# Designing a minibinder for a hydrogenase maturation protease

The target is a hydrogenase maturation protease from Gemmatimonadota.

Target sequence: MRVIVAGIGYRNLRDHSVGVMVTDLLESRRWPEGVVVEDLSYGPIAVVQRLEDDPPERRPDRAVFVAAAVRGDRRPGTVTAYRWDAVLPSPELIQGAVCEAVTGVIALDNTLVVAQHFGALPEEVVVVEVEPDNHEAGETLGGVVGEAFEPLCALVTRLALDHSAAGRLPVGPLGGPLPPVNAR

Starting binder sequence: MSPFERQIQFLVDDNDLDLLKETHDRLKVYRAQGKKAPAGDPAKKRNDLRLMKGGLKKLQEAIDKKIAQ

Here is the predicted structure of the unmutated complex.
């Protein structure tokens, strides 16, 4: 099993740096053969290029993406982990993602949409999202996301190493499976 | 073709005039910002700016063709 752990984010945007901070910490550790940890926060163009640079026999079977993502329906600091269903959104949203990609916008969603559209992603895509609380410039995480950081690193590590843990994740669209209407 | 050039071609092929104009305007600003930014790798910066210049040309040609229809 070949796994890539990919951090997505901006280094100078507080909670939106969380994905790259996770990969910075984790890349200093030892990993079994076939597991790599990389900062892919250069946007969708760089992700497509990086994944295409691998020869077919070295391409990952699983990609674990970690990033802050604003969904608006979660408490800040909430960690949501899921297997992406890889169903591309409407053509209008794909076009928007490509426009963002060629104009330098780095985000979890535009990275996944563009990379999937161009066929660069592996069959299994695991997403670990954190709802951000702080959108200001700065290198430090806010208190709520900062408290989630160690559990987040542990979760990403488990999803990279334990195939059964990833297999137990719910499958869903970007943002994860919707909760049942009456089960709030 | 580079991933950047493939993505520009995707937008050109879609023929959405409003999106083409928006993309062109945003890419022009992004390229101007990139010209001013310090370069950690000057050769990569030069190649990126060249690719963006080509992207602007392709977008403008697509816009002009769409307007002429």

All structures and binding effects described here are predicted by computation, not measured.

## Candidate 1

Problem: What do p.Phe10Tyr and p.Asp14Tyr do in the binder's first helix?

Solution: They are predicted to impair binding. In the starting binder, our parent sequence, Phe10 rests against target Ile94, Gln95, Val98 and His117, while Asp14 hydrogen-bonds to target Gln95. The candidate has no reliable bound model; a buried hydroxyl or the bulk at position 14 could be responsible.

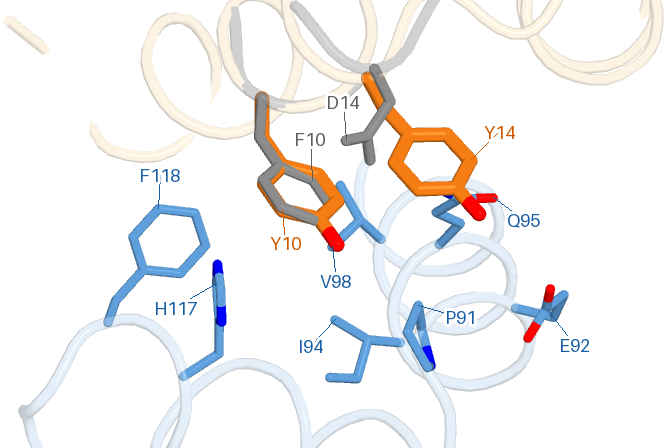
Mutations p.Phe10Tyr and p.Asp14Tyr overlaid on the parent pose, with old side chains gray, new ones orange, and target residues including Gln95 and His117 blue. Each close-up shows one of several predicted models, with close polar atoms joined by dashes; the text goes by what most predictions agree on, which may be fewer bonds.

## Candidate 2

Problem: How does p.Ile8Asn in the first helix combine with p.Arg26Tyr in the second?

Solution: Predicted binding is severely impaired. Binder Ile8 normally covers target Val102, and binder Arg26 meets target Cys99 and hydrogen-bonds to Thr103. Asparagine may be too polar and tyrosine too rigid, but their placement is uncertain.

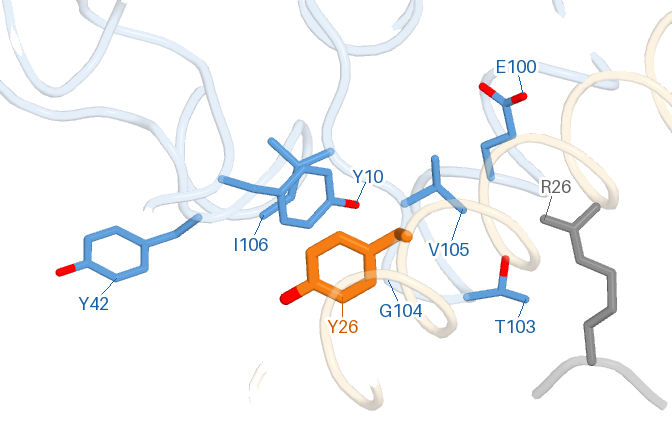
Mutation p.Arg26Tyr overlaid on the parent pose, near target Glu100, Thr103 and Val105.

## Candidate 3

Problem: What follows from p.Arg6Tyr and p.Asp14Ser, both in the first helix?

Solution: The pair is predicted to impair binding greatly, leaving no dependable pose. Tyrosine cannot reproduce the salt bridge from binder Arg6 to target Glu52, and serine may be too short to reach target Gln95.

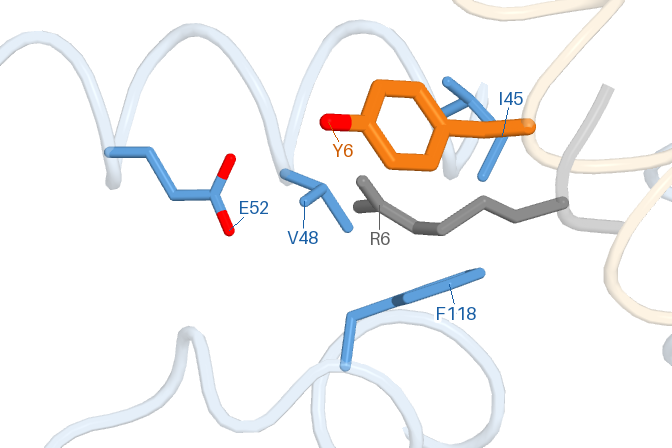
Mutation p.Arg6Tyr beside target Val48 and Glu52.

## Candidate 4

Problem: How does the binder respond to p.Asp14Asn with p.Gly34Lys in the second helix?

Solution: Binding is predicted to improve greatly, and this becomes the parent sequence. Binder Asn14 still touches target Gln95, though without the hydrogen bond, and binder Phe10 gains contact with target Phe118. Position 34 makes no lasting target contact before or after, but lysine favors helices more than glycine does. Either a steadier helix or the loss of charge at position 14 might help.

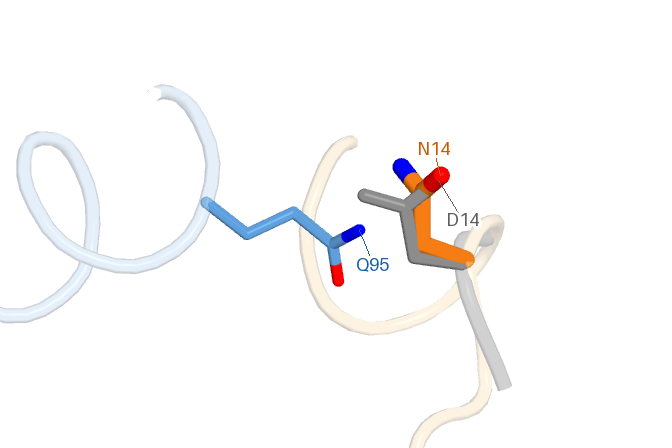
Mutation p.Asp14Asn next to target Gln95.

## Candidate 5

Problem: What happens when p.Phe10Trp accompanies p.Arg26His?

Solution: This is predicted to impair binding sharply, and the complex cannot be modelled reliably. Tryptophan may overfill the space binder Phe10 occupies among target Ile94, Gln95, Val98, His117 and Phe118. Histidine may lack arginine's reach toward target Thr103.

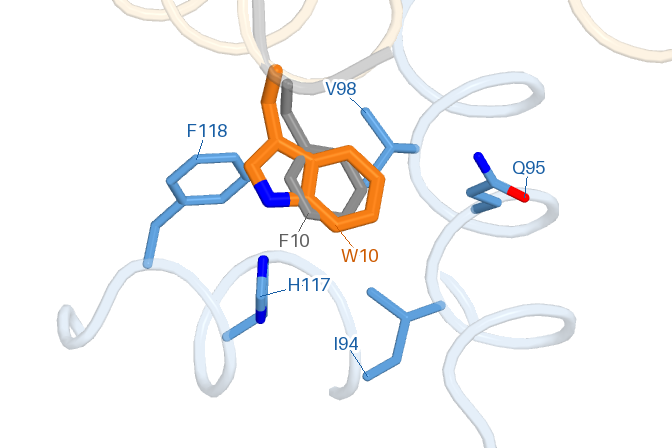
Mutation p.Phe10Trp among target Ile94, Val98, His117 and Phe118.

## Candidate 6

Problem: What is the effect of p.Ile8Leu and p.Leu11Val, two hydrophobic exchanges in the first helix?

Solution: They greatly impair predicted binding. In the parent sequence, Ile8 meets target Val102, and Leu11 meets target Gln95 and Val98. The new contacts are uncertain, but the result suggests that side-chain shape matters, or that valine weakens the helix.

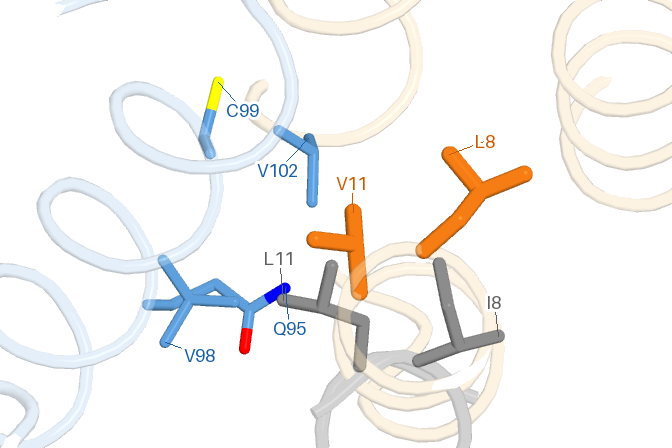
Mutations p.Ile8Leu and p.Leu11Val facing target Gln95, Val98 and Val102.

## Candidate 7

Problem: How does p.Asp16Leu, in the loop after the first helix, fare with p.Arg26Ile?

Solution: A large impairment of binding is predicted, with no trustworthy pose. Binder Asp16 only grazes target Gln95, though it may shape the loop. Isoleucine's side chain cannot replace the hydrogen bond from binder Arg26 to target Thr103.

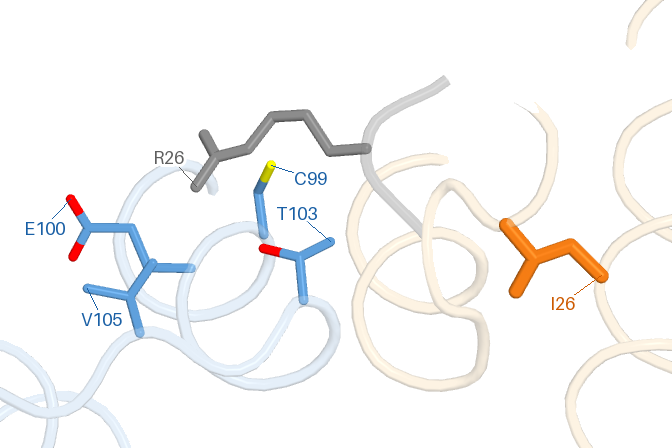
Mutation p.Arg26Ile overlaid on the parent pose, near target Cys99 and Thr103.

## Candidate 8

Problem: What comes of placing p.Phe4Val and p.Leu11Lys in the first helix?

Solution: Together they are predicted to impair binding severely, and the binder's placement becomes unclear. Valine probably cannot span target Ile45 and Val102 as binder Phe4 does. Lysine would bring a charge to where binder Leu11 covers the nonpolar target Val98.

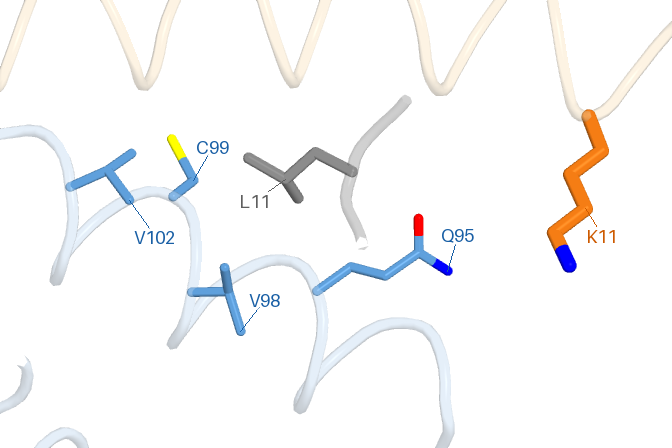
Mutation p.Leu11Lys overlaid on the parent pose, near target Gln95 and Val98.

## Candidate 9

Problem: How do the first-helix mutations p.Gln7Arg and p.Asn14Phe affect binding?

Solution: The prediction is strongly impaired binding, without a credible bound arrangement. Binder Gln7 lies against target Ile45, Val98 and Phe118, a hydrophobic patch unlikely to welcome bulky, charged arginine. Phenylalanine may also suit target Gln95 less well than binder Asn14 does.

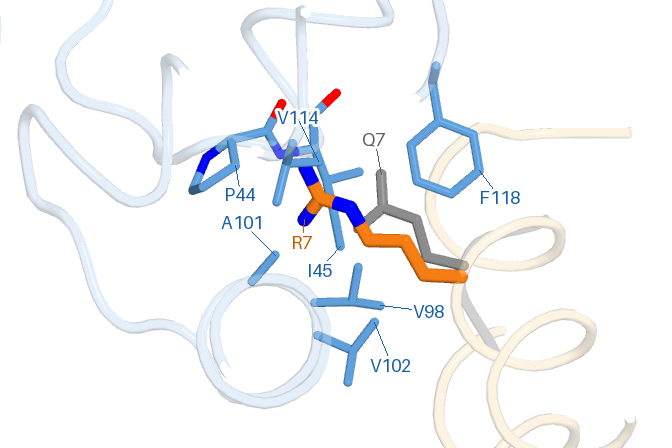
Mutation p.Gln7Arg overlaid on the parent pose, among target Ile45, Val98 and Phe118.

## Candidate 10

Problem: What results from p.Pro3Met early in the first helix and p.Tyr30Ile in the second?

Solution: These mutations are predicted to impair binding greatly. Binder position 3 keeps target Val48 and trades Gln49 for Ile45, while position 30 keeps target Thr103 but loses Gly104. Binder Phe10 and Arg26 also lose target Phe118 and Cys99, respectively, suggesting a wider loosening.

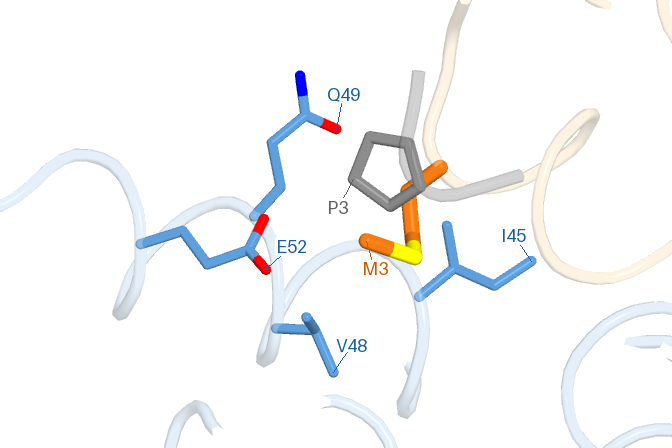
Mutation p.Pro3Met near target Ile45, Val48 and Gln49.

## Candidate 11

Problem: What if p.Pro3Met comes with the loop mutation p.Asn15Ala?

Solution: This pairing is predicted to improve binding, and both mutations enter the parent sequence. Binder Met3 again meets target Ile45 and Val48, a plausible hydrophobic match. Binder Ala15 brushes target Gln95, whereas Asn15 had no steady contact, and binder Asn14 loses its contact there. Neither mutation is isolated, but the contrast points to p.Tyr30Ile as a likely liability in candidate 10.

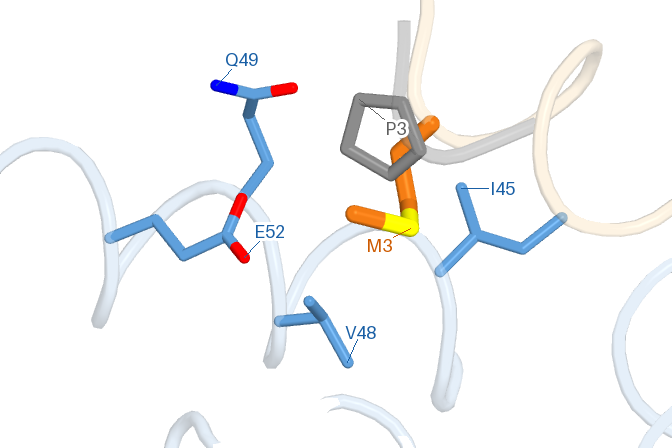
Mutation p.Pro3Met with target Ile45, Val48, Gln49 and Glu52.

## Candidate 12

Problem: What does p.Arg26Leu do alone?

Solution: It is predicted to impair binding severely, and no reliable pose emerges. Binder Arg26 offers both packing against target Cys99 and Thr103 and a hydrogen bond to the latter. Leucine is shorter and nonpolar, so arginine's reach and polar tip probably matter, consistent with the tyrosine, histidine and isoleucine candidates.

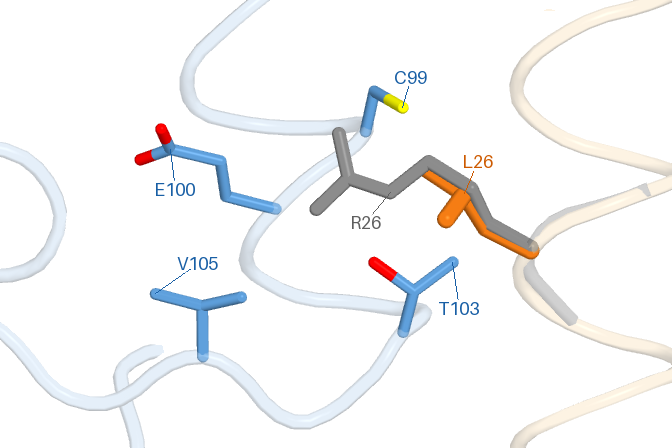
Mutation p.Arg26Leu overlaid on the parent pose, beside target Cys99, Glu100 and Thr103.

## Candidate 13

Problem: Where does combining p.Gln7Asn with p.Ala15Leu lead?

Solution: Modelled binding is greatly impaired, and the new contacts are unresolved. Asparagine supports helices less well than binder Gln7 and would keep a polar amide by target Ile45, Val98 and Phe118. Leucine might instead crowd the binder loop near target Gln95.

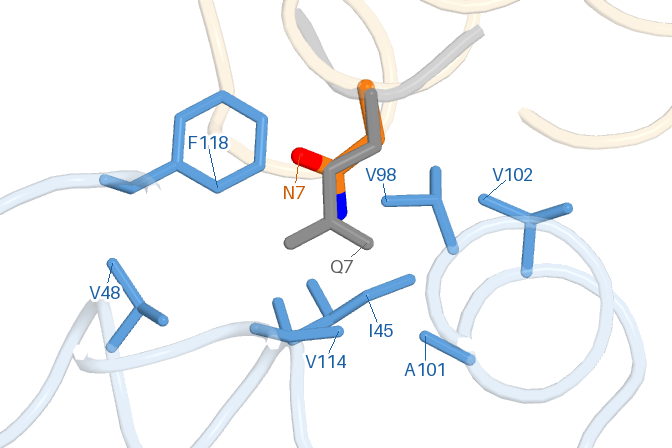
Mutation p.Gln7Asn overlaid on the parent pose, near target Ile45, Val98 and Phe118.

## Candidate 14

Problem: How does the charge reversal p.Lys57Glu in the third helix play out?

Solution: Predicted binding is essentially unchanged, and the parent sequence stays. Neither side chain makes lasting contact with the target, which probably explains the tolerance.

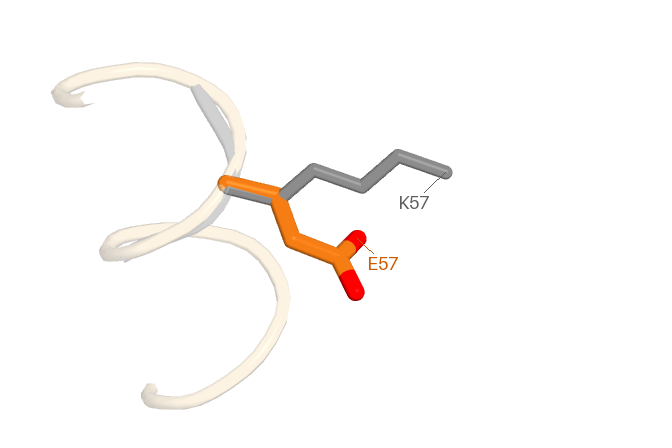
Mutation p.Lys57Glu, with no target residue near enough to draw.

## Candidate 15

Problem: What does p.Tyr30Leu change in the second helix?

Solution: Binding is predicted to stay about level, so Tyr30 is retained. Leucine keeps target Thr103 and loses Gly104, just as isoleucine does, so that loss alone cannot explain candidate 10. Isoleucine's branching near the backbone may fit this helix less well.

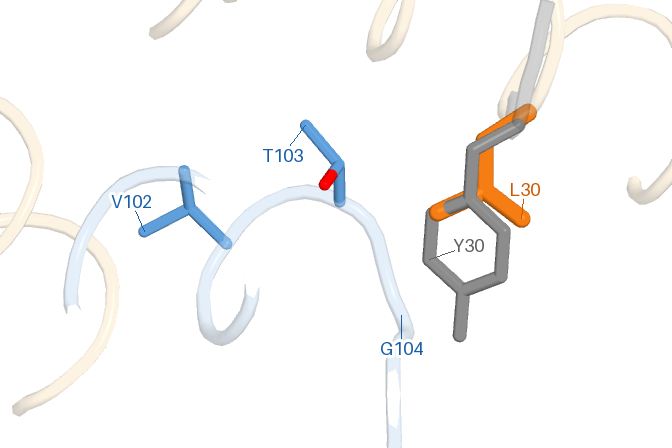
Mutation p.Tyr30Leu beside target Val102, Thr103 and Gly104.

## Candidate 16

Problem: What is the outcome of p.Gln7Ala in the first helix?

Solution: Alanine is predicted to improve binding and is carried forward. Where binder Gln7 presses against target Ile45, Val98 and Phe118, Ala7 only skims those residues and Val102. Binder Phe4 also loses target Ile45, so contacts alone do not explain the gain. A small, helix-favoring residue may avoid the cost of burying a polar amide.

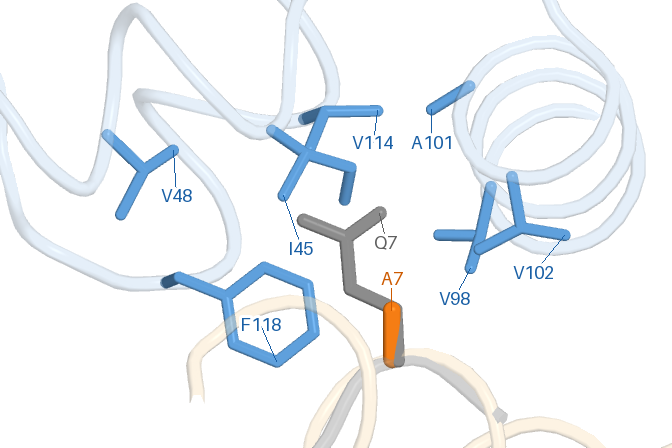
Mutation p.Gln7Ala among target Ile45, Val98, Val102 and Phe118.

## What the target wants from a binder

Candidate 16 is the best design overall, with predicted binding greatly improved over the start. It carries p.Pro3Met, p.Gln7Ala, p.Asp14Asn, p.Asn15Ala and p.Gly34Lys.

Final binder sequence: MSMFERAIQFLVDNADLDLLKETHDRLKVYRAQKKKAPAGDPAKKRNDLRLMKGGLKKLQEAIDKKIAQ

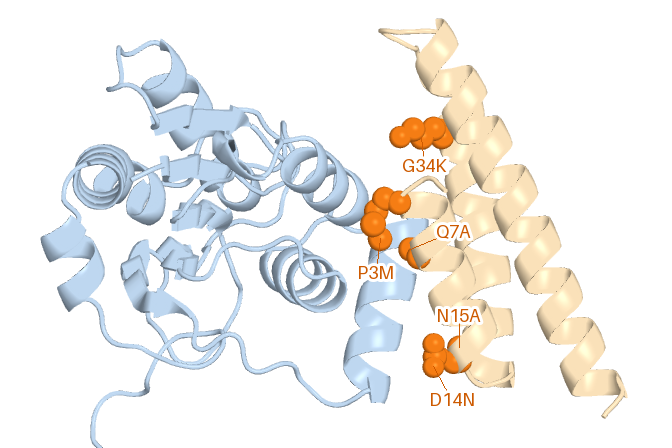
The final complex, with the target pale blue, the binder pale orange and side chains that differ from the start as orange spheres.

The predictions favor a largely hydrophobic face on the binder's first helix. Met3 covers target Ile45, Val48 and Phe118, while Phe4 and Ile8 share target Val102. Phe10 and Leu11 lie against target Gln95 and Val98, with the ring also reaching target Ile94, His117 and Phe118. Binder position 7 does best with small alanine, and Arg6 supplies a positive charge for target Glu52.

On the second helix, Leu19 and Thr23 meet target Cys99. The predictions strongly favor keeping Arg26, which hydrogen-bonds to target Thr103, and accept tyrosine or leucine at position 30. Binder Asn14, Ala15 and Lys34 are supported only as parts of pairs.

The clearest change to avoid is replacing binder Arg26. Paired mutations also caution against putting charges on the hydrophobic face, enlarging Phe10, removing the salt bridge, or introducing β-branched residues at binder positions 4, 11 and 30.